# Minibinder design against a Chloroflexota peptidyl-prolyl isomerase

A phenylalanine on one of the target's helices gives this binding site its character, offering an aromatic surface beside a leucine and a serine. The target is a peptidyl-prolyl cis-trans isomerase from Chloroflexota, and the binder is an 84-residue helical minibinder. All structures and changes in binding described here come from computer prediction, not from laboratory measurement.

Target sequence: MIIDTSKNYTATIEMENDNLVLELFAKDAPVTVNNFVFLALSGFYDDSTFHRVIMGHLAQAGDPTGTGMGGPGYILPNEITEHKHVTGALSMAPWLKPNAIGSQFFICYVDLPEYDGLYSVFGELKRGWDTFIKLTPRDPTQNPLYSGDRIIRVIITEE

Starting binder: SEREQQRRLFRKALSEFIAYEEKVAQEEGDKEGLEILRKIAEATKKGDLDEMEKYLKEIVKVRSNHPIVTMYKNFLKAVRRLKQ

Co-folded model of the target and the binder:
Amino acid sequence: MIIDTSKNYTATIEMENDNLVLELFAKDAPVTVNNFVFLALSGFYDDSTFHRVIMGHLAQAGDPTGTGMGGPGYILPNEITEHKHVTGALSMAPWLKPNAIGSQFFICYVDLPEYDGLYSVFGELKRGWDTFIKLTPRDPTQNPLYSGDRIIRVIITEE
Amino acid sequence: SEREQQRRLFRKALSEFIAYEEKVAQEEGDKEGLEILRKIAEATKKGDLDEMEKYLKEIVKVRSNHPIVTMYKNFLKAVRRLKQ
Repeated sequence: MIIDTSKNYTATIEMENDNLVLELFAKDAPVTVNNFVFLALSGFYDDSTFHRVIMGHLAQAGDPTGTGMGGPGYILPNEITEHKHVTGALSMAPWLKPNAIGSQFFICYVDLPEYDGLYSVFGELKRGWDTFIKLTPRDPTQNPLYSGDRIIRVIITEE
Repeated sequence: SEREQQRRLFRKALSEFIAYEEKVAQEEGDKEGLEILRKIAEATKKGDLDEMEKYLKEIVKVRSNHPIVTMYKNFLKAVRRLKQ
């Protein structure tokens, strides 16, 4: 395990114009946070995109292929916590089968209480709301001719 | 410093990944891959970014058909960024 759950972890999603800064709930979702931190440090998220952005719902990223089908080549079990899908919540998208996660994550534009108990909330957006609300809407099921907004990299800070 | 923390966290992630990959290579009987993985592990313990880059380039070639080759390529790109 890379993380030390006695410490505080922040993820900075570096975008071309400005950054998204998220608190990670390492004490409450240690397996999920550790996986996200590993993928970030390994460069897995570098030059990926917000490939699915549904205004008034959520923005999803973490698939290097940009198709919505990609992942890291392994799965982990879902890690359900007491954290709710509130506005700004950072949660893992399911991958390959129910109750399994890979690399894809989403950030909530609004409260999504119907997702509570179903997906692993592991962090929360703290700064970068102006950038977040301006993300380019994109629905992969419509075969868009444009890429989602680029994630340059994800920087992990430990305190 | 923040730069020192980023390098420490990266080395920890790479060390854990390489240790897992050494076990896989040993079970597969991949002697060439295992030798290079051990060189990456040693370079990582020393914090030698140039040697880490060198042997990550080699492992990408030697294990190019391995299902996890994308992770090797990602680590290679990440070490290059840390050298800047």

The binder meets that phenylalanine, F38, with helices 1 and 4. Helix 1 also runs past the target's N-terminus and C-terminal strand, while helix 4 reaches the loop carrying target D46 and D47. Each round makes one substitution in the baseline, the best design so far.

## 1. E16L

Binder E16, on helix 1, lies against target M1 and I2 and hydrogen-bonds to the M1 backbone. With leucine here the design ranks lower, and the baseline stands. L16 touches only I2. The lost hydrogen bond may matter, or a hydrophobic side chain may simply be ill suited to this spot beside the target's N-terminus.

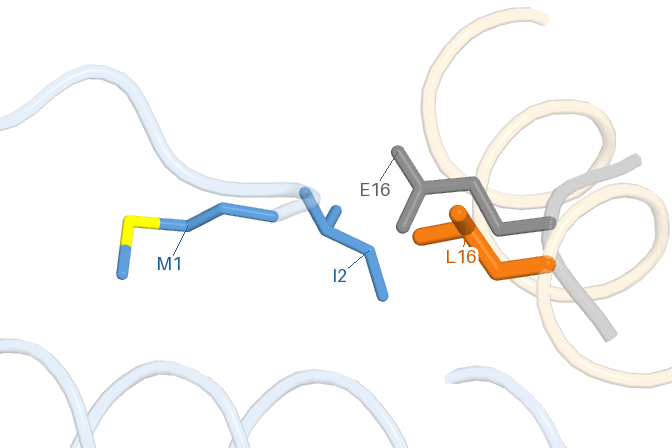
E16L beside target M1 and I2, with the old side chain in gray, the new one in orange and target residues in blue. Each close-up shows one of several predicted models, with close polar atoms joined by dashes; a bond that most other predictions lack is treated as absent in the text.

## 2. A78R

On helix 4, binder A78 only grazes target L41 and S42. Arginine is predicted to improve binding and joins the baseline. R78 forms a salt bridge with target D46 and hydrogen-bonds to the backbone of A40 and L41. Its length probably brings a positive charge to oxygens that alanine cannot reach.

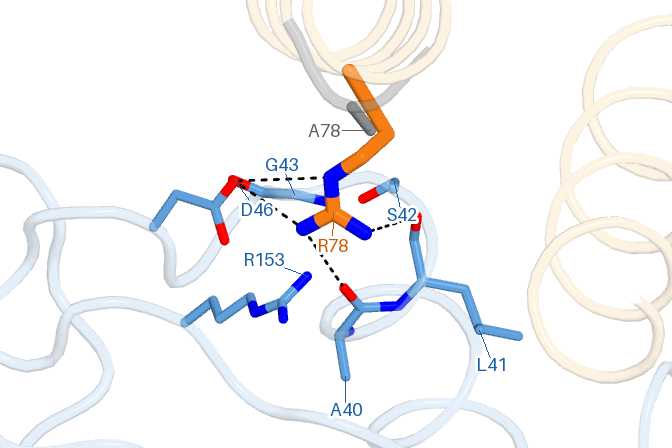
A78R with target A40, L41, S42 and D46.

## 3. T70L

Binder T70, on helix 4, has no consistent contact with the target. Changing it to leucine leaves the ranking about level, so threonine stays. L70 rests on target F44, and binder P67 meets target G73, but these added contacts bring no evident benefit.

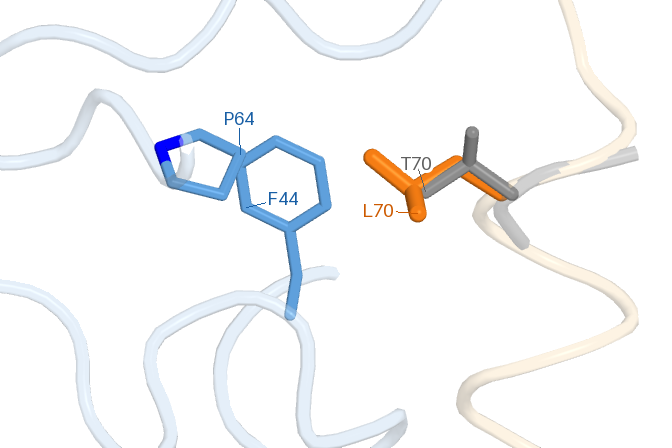
T70L with target F44 and P64.

## 4. E16H

In the current baseline, binder E16 contacts target M1 and I2 and hydrogen-bonds to the backbone of both. Histidine ranks about the same and is not adopted. H16 sits against target I2 and F38 without those hydrogen bonds. This suggests that they are replaceable, and that leucine's drawback in round 1 may be its lack of polarity.

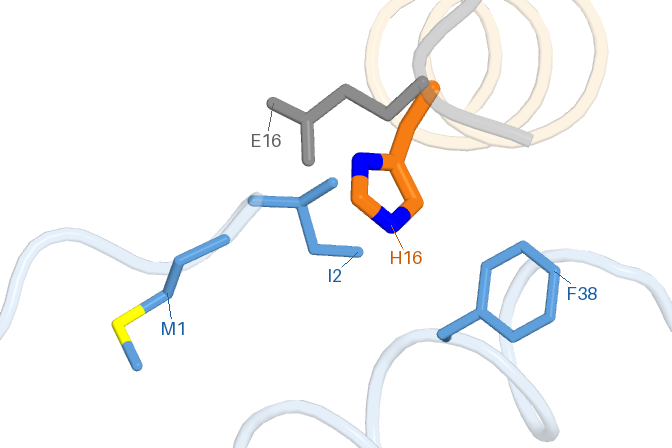
E16H with target M1, I2 and F38.

## 5. F17L

The ring of binder F17, on helix 1, leans on target F38. The predicted effect of leucine is negative, and F17 is retained. L17 still touches F38, and binder M71 picks up target P72. A smaller, branched side chain probably covers F38 less well than an aromatic ring does.

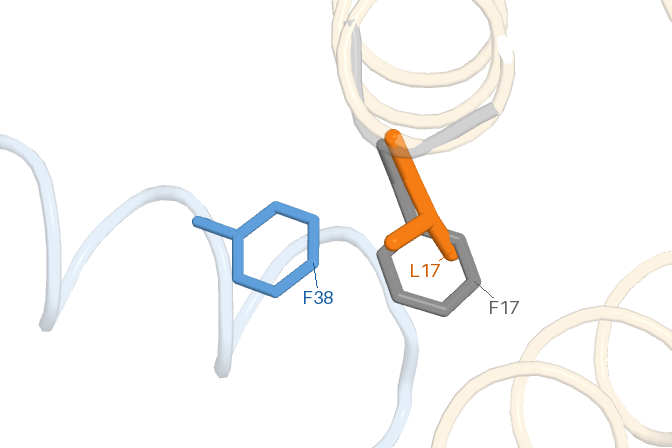
F17L next to target F38.

## 6. N74A

Binder N74, on helix 4, sits against target G43. The alanine version ranks higher and becomes the baseline. A74 contacts target F44, as binder T70 now does, and binder M71 gains target P72 and Y74. Removing the polar amide seems to let helix 4 settle more snugly against these loop residues.

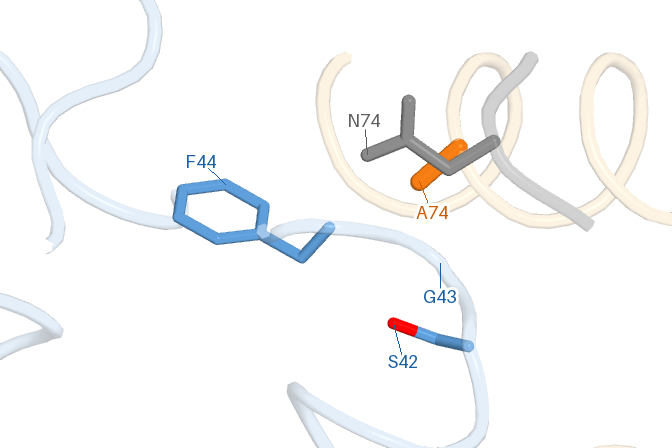
N74A with target S42, G43 and F44.

## 7. E2F

Near the start of helix 1, binder E2 makes only glancing contact with target I155. Phenylalanine ranks better, and the substitution is carried forward. F2 packs against I155, likely giving this hydrophobic strand residue a more suitable partner than a carboxylate. Binder R8 also comes close to target K7, a pairing of like charges that the design apparently tolerates.

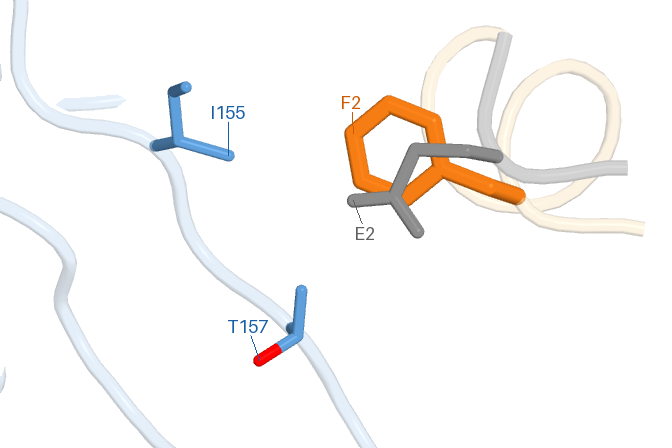
E2F with target I155 and T157.

## 8. I68F

Binder I68, on helix 4, touches target Y74. Replacing it with phenylalanine is predicted to impair binding severely, so isoleucine remains. F68 contacts target G73 and Y74, and binder L9 gains target E158. However, binder P67 loses G73, and binder M71 loses P72 and Y74. The bulkier ring appears to displace its neighbours from this target loop.

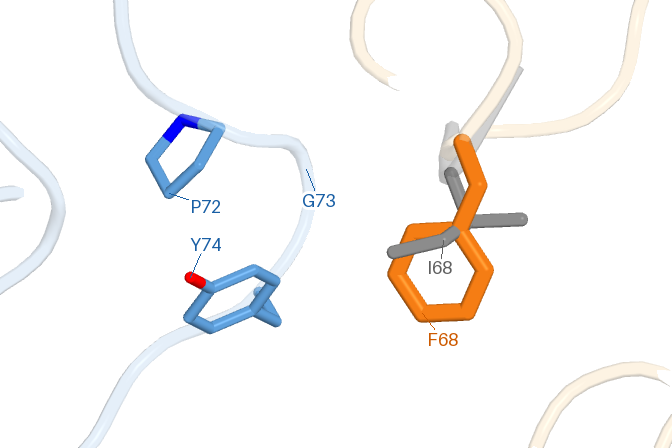
I68F with target P72, G73 and Y74.

## 9. A13L

The methyl group of binder A13, on helix 1, nestles against target I2 and L41. With leucine the design ranks far lower and is set aside. L13 touches target F38, L41 and S42, but not I2. Binder R8 moves away from target K7 and loses its salt bridge to E158, while binder K12 loses its hydrogen bond to the I2 backbone. The extra bulk probably pushes helix 1 out of position.

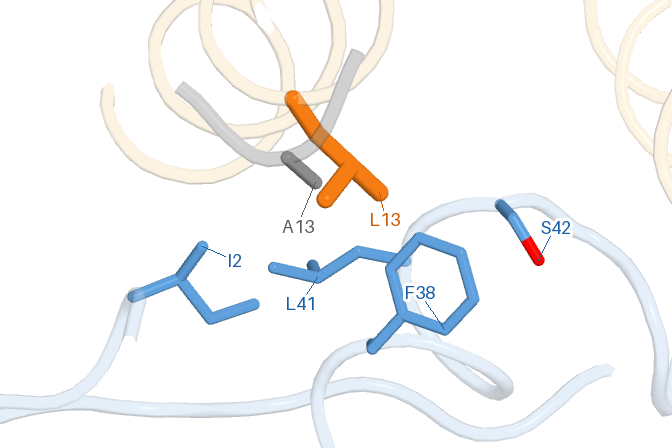
A13L among target I2, F38, L41 and S42.

## 10. K12Q

Binder K12, on helix 1, lies along target I2 and hydrogen-bonds to its backbone. Glutamine makes little difference to the ranking, and the baseline keeps lysine. Q12 preserves both interactions, which suggests that a long hydrogen-bonding side chain suffices here without a positive charge.

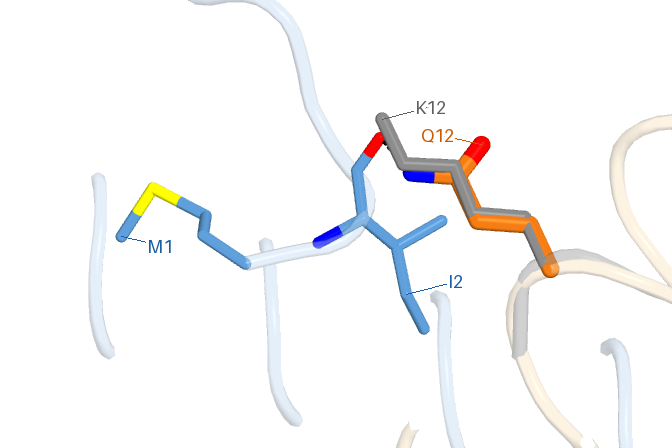
K12Q beside target M1 and I2.

## 11. F17Y

This substitution adds a hydroxyl to binder F17, the helix 1 ring that rests on target F38. The predicted effect is strongly negative, so phenylalanine stays. Y17 still contacts F38, and the contacts alone do not explain the drop. One possibility is that the hydroxyl lands where it has neither room nor a hydrogen-bond partner.

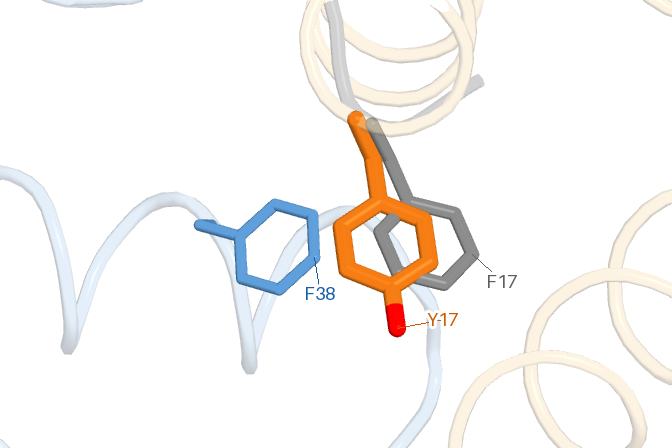
F17Y next to target F38.

## 12. R78H

Binder R78, on helix 4, pairs with target D46 and hydrogen-bonds to the L41 backbone. Histidine ranks worse, leaving arginine in the baseline. H78 makes neither interaction and merely brushes target L41, S42 and G43. Like the original alanine, it probably lacks the reach and charge to engage D46.

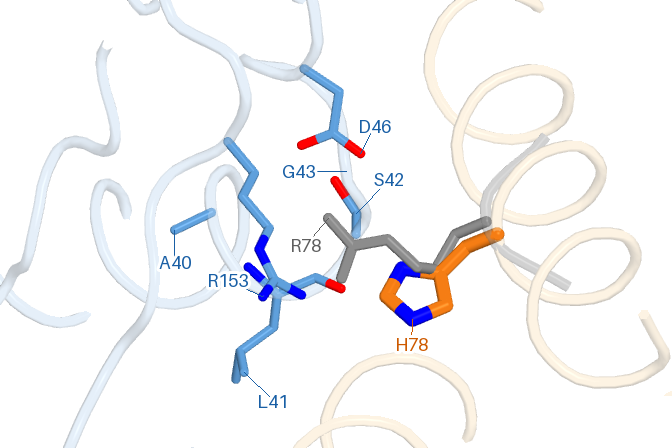
R78H with target L41, S42, G43 and D46.

## 13. K77N

Binder K77, on helix 4, forms a salt bridge with target D47. The predicted effect of asparagine is roughly neutral, and the baseline is unchanged. N77 has no persistent target contact, so this salt bridge seems to contribute little, as is common for charge pairs exposed to water.

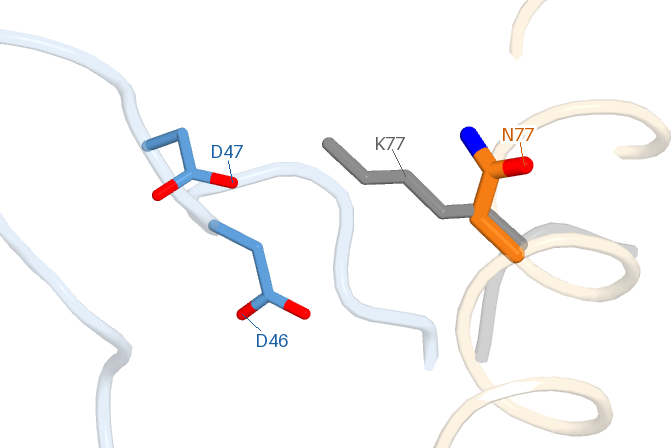
K77N with target D46 and D47.

## 14. F75M

On helix 4, binder F75 presses against target F38 and S42. Methionine is predicted to impair binding and is not kept. M75 retains both contacts and adds a backbone-to-backbone hydrogen bond with S42, which binder F10 now touches too. Meanwhile, binder P67 and I68 lose target G73 and Y74, respectively. The rigid ring may hold helix 4 in place better than a flexible chain.

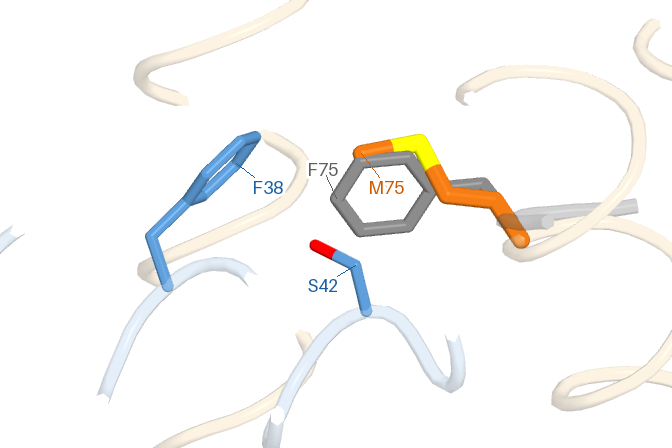
F75M with target F38 and S42.

## 15. E16D

Aspartate shortens binder E16, which contacts target M1 and I2 and hydrogen-bonds to their backbone. The design ranks about level with the baseline, and glutamate stays. D16 scarcely reaches either residue, and binder K12 loses its hydrogen bond to I2. Taken with the leucine and histidine results, this suggests that polarity matters more at position 16 than any particular contact.

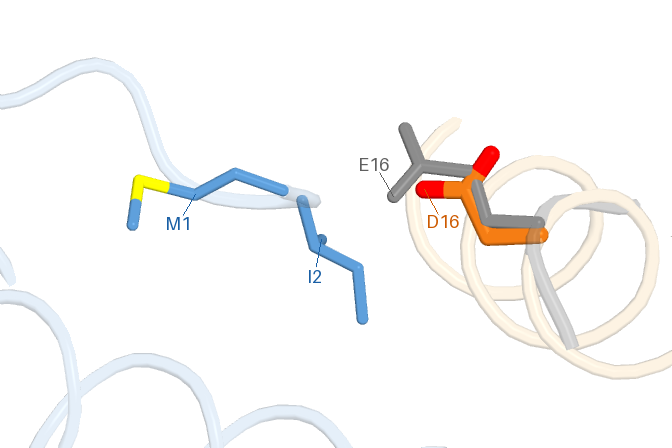
E16D beside target M1 and I2.

## The final design

The best design carries E2F, N74A and A78R. It ranks far higher than the starting binder, and its interface is predicted with confidence.

Final binder: SFREQQRRLFRKALSEFIAYEEKVAQEEGDKEGLEILRKIAEATKKGDLDEMEKYLKEIVKVRSNHPIVTMYKAFLKRVRRLKQ

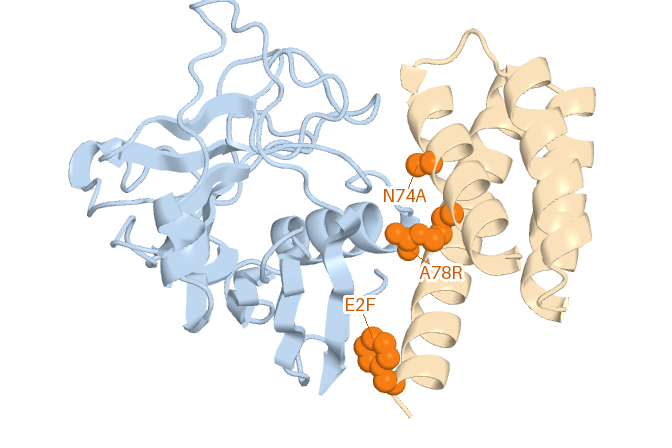
The final complex, with the target in pale blue, the binder in pale orange and side chains that differ from the start as orange spheres.

## What this target wants from a binder

The predictions favor a closely fitted hydrophobic centre, with phenylalanines at binder positions 17 and 75 against target F38. Alanine suits position 13, against target I2 and L41, and position 74, against target F44. Binder I68 and M71 cover the target loop around Y74. Further out, the predictions favor phenylalanine at position 2 for target I155, and arginine at 78 to reach target D46 and the L41 backbone.

Binder positions 12, 16 and 77 accept the polar alternatives tried, and position 70 accepts leucine without gain. The largest predicted penalties come from added bulk at 13 or 68 and a ring hydroxyl at 17. Leucine at 16 or 17, methionine at 75 and histidine at 78 are also best avoided.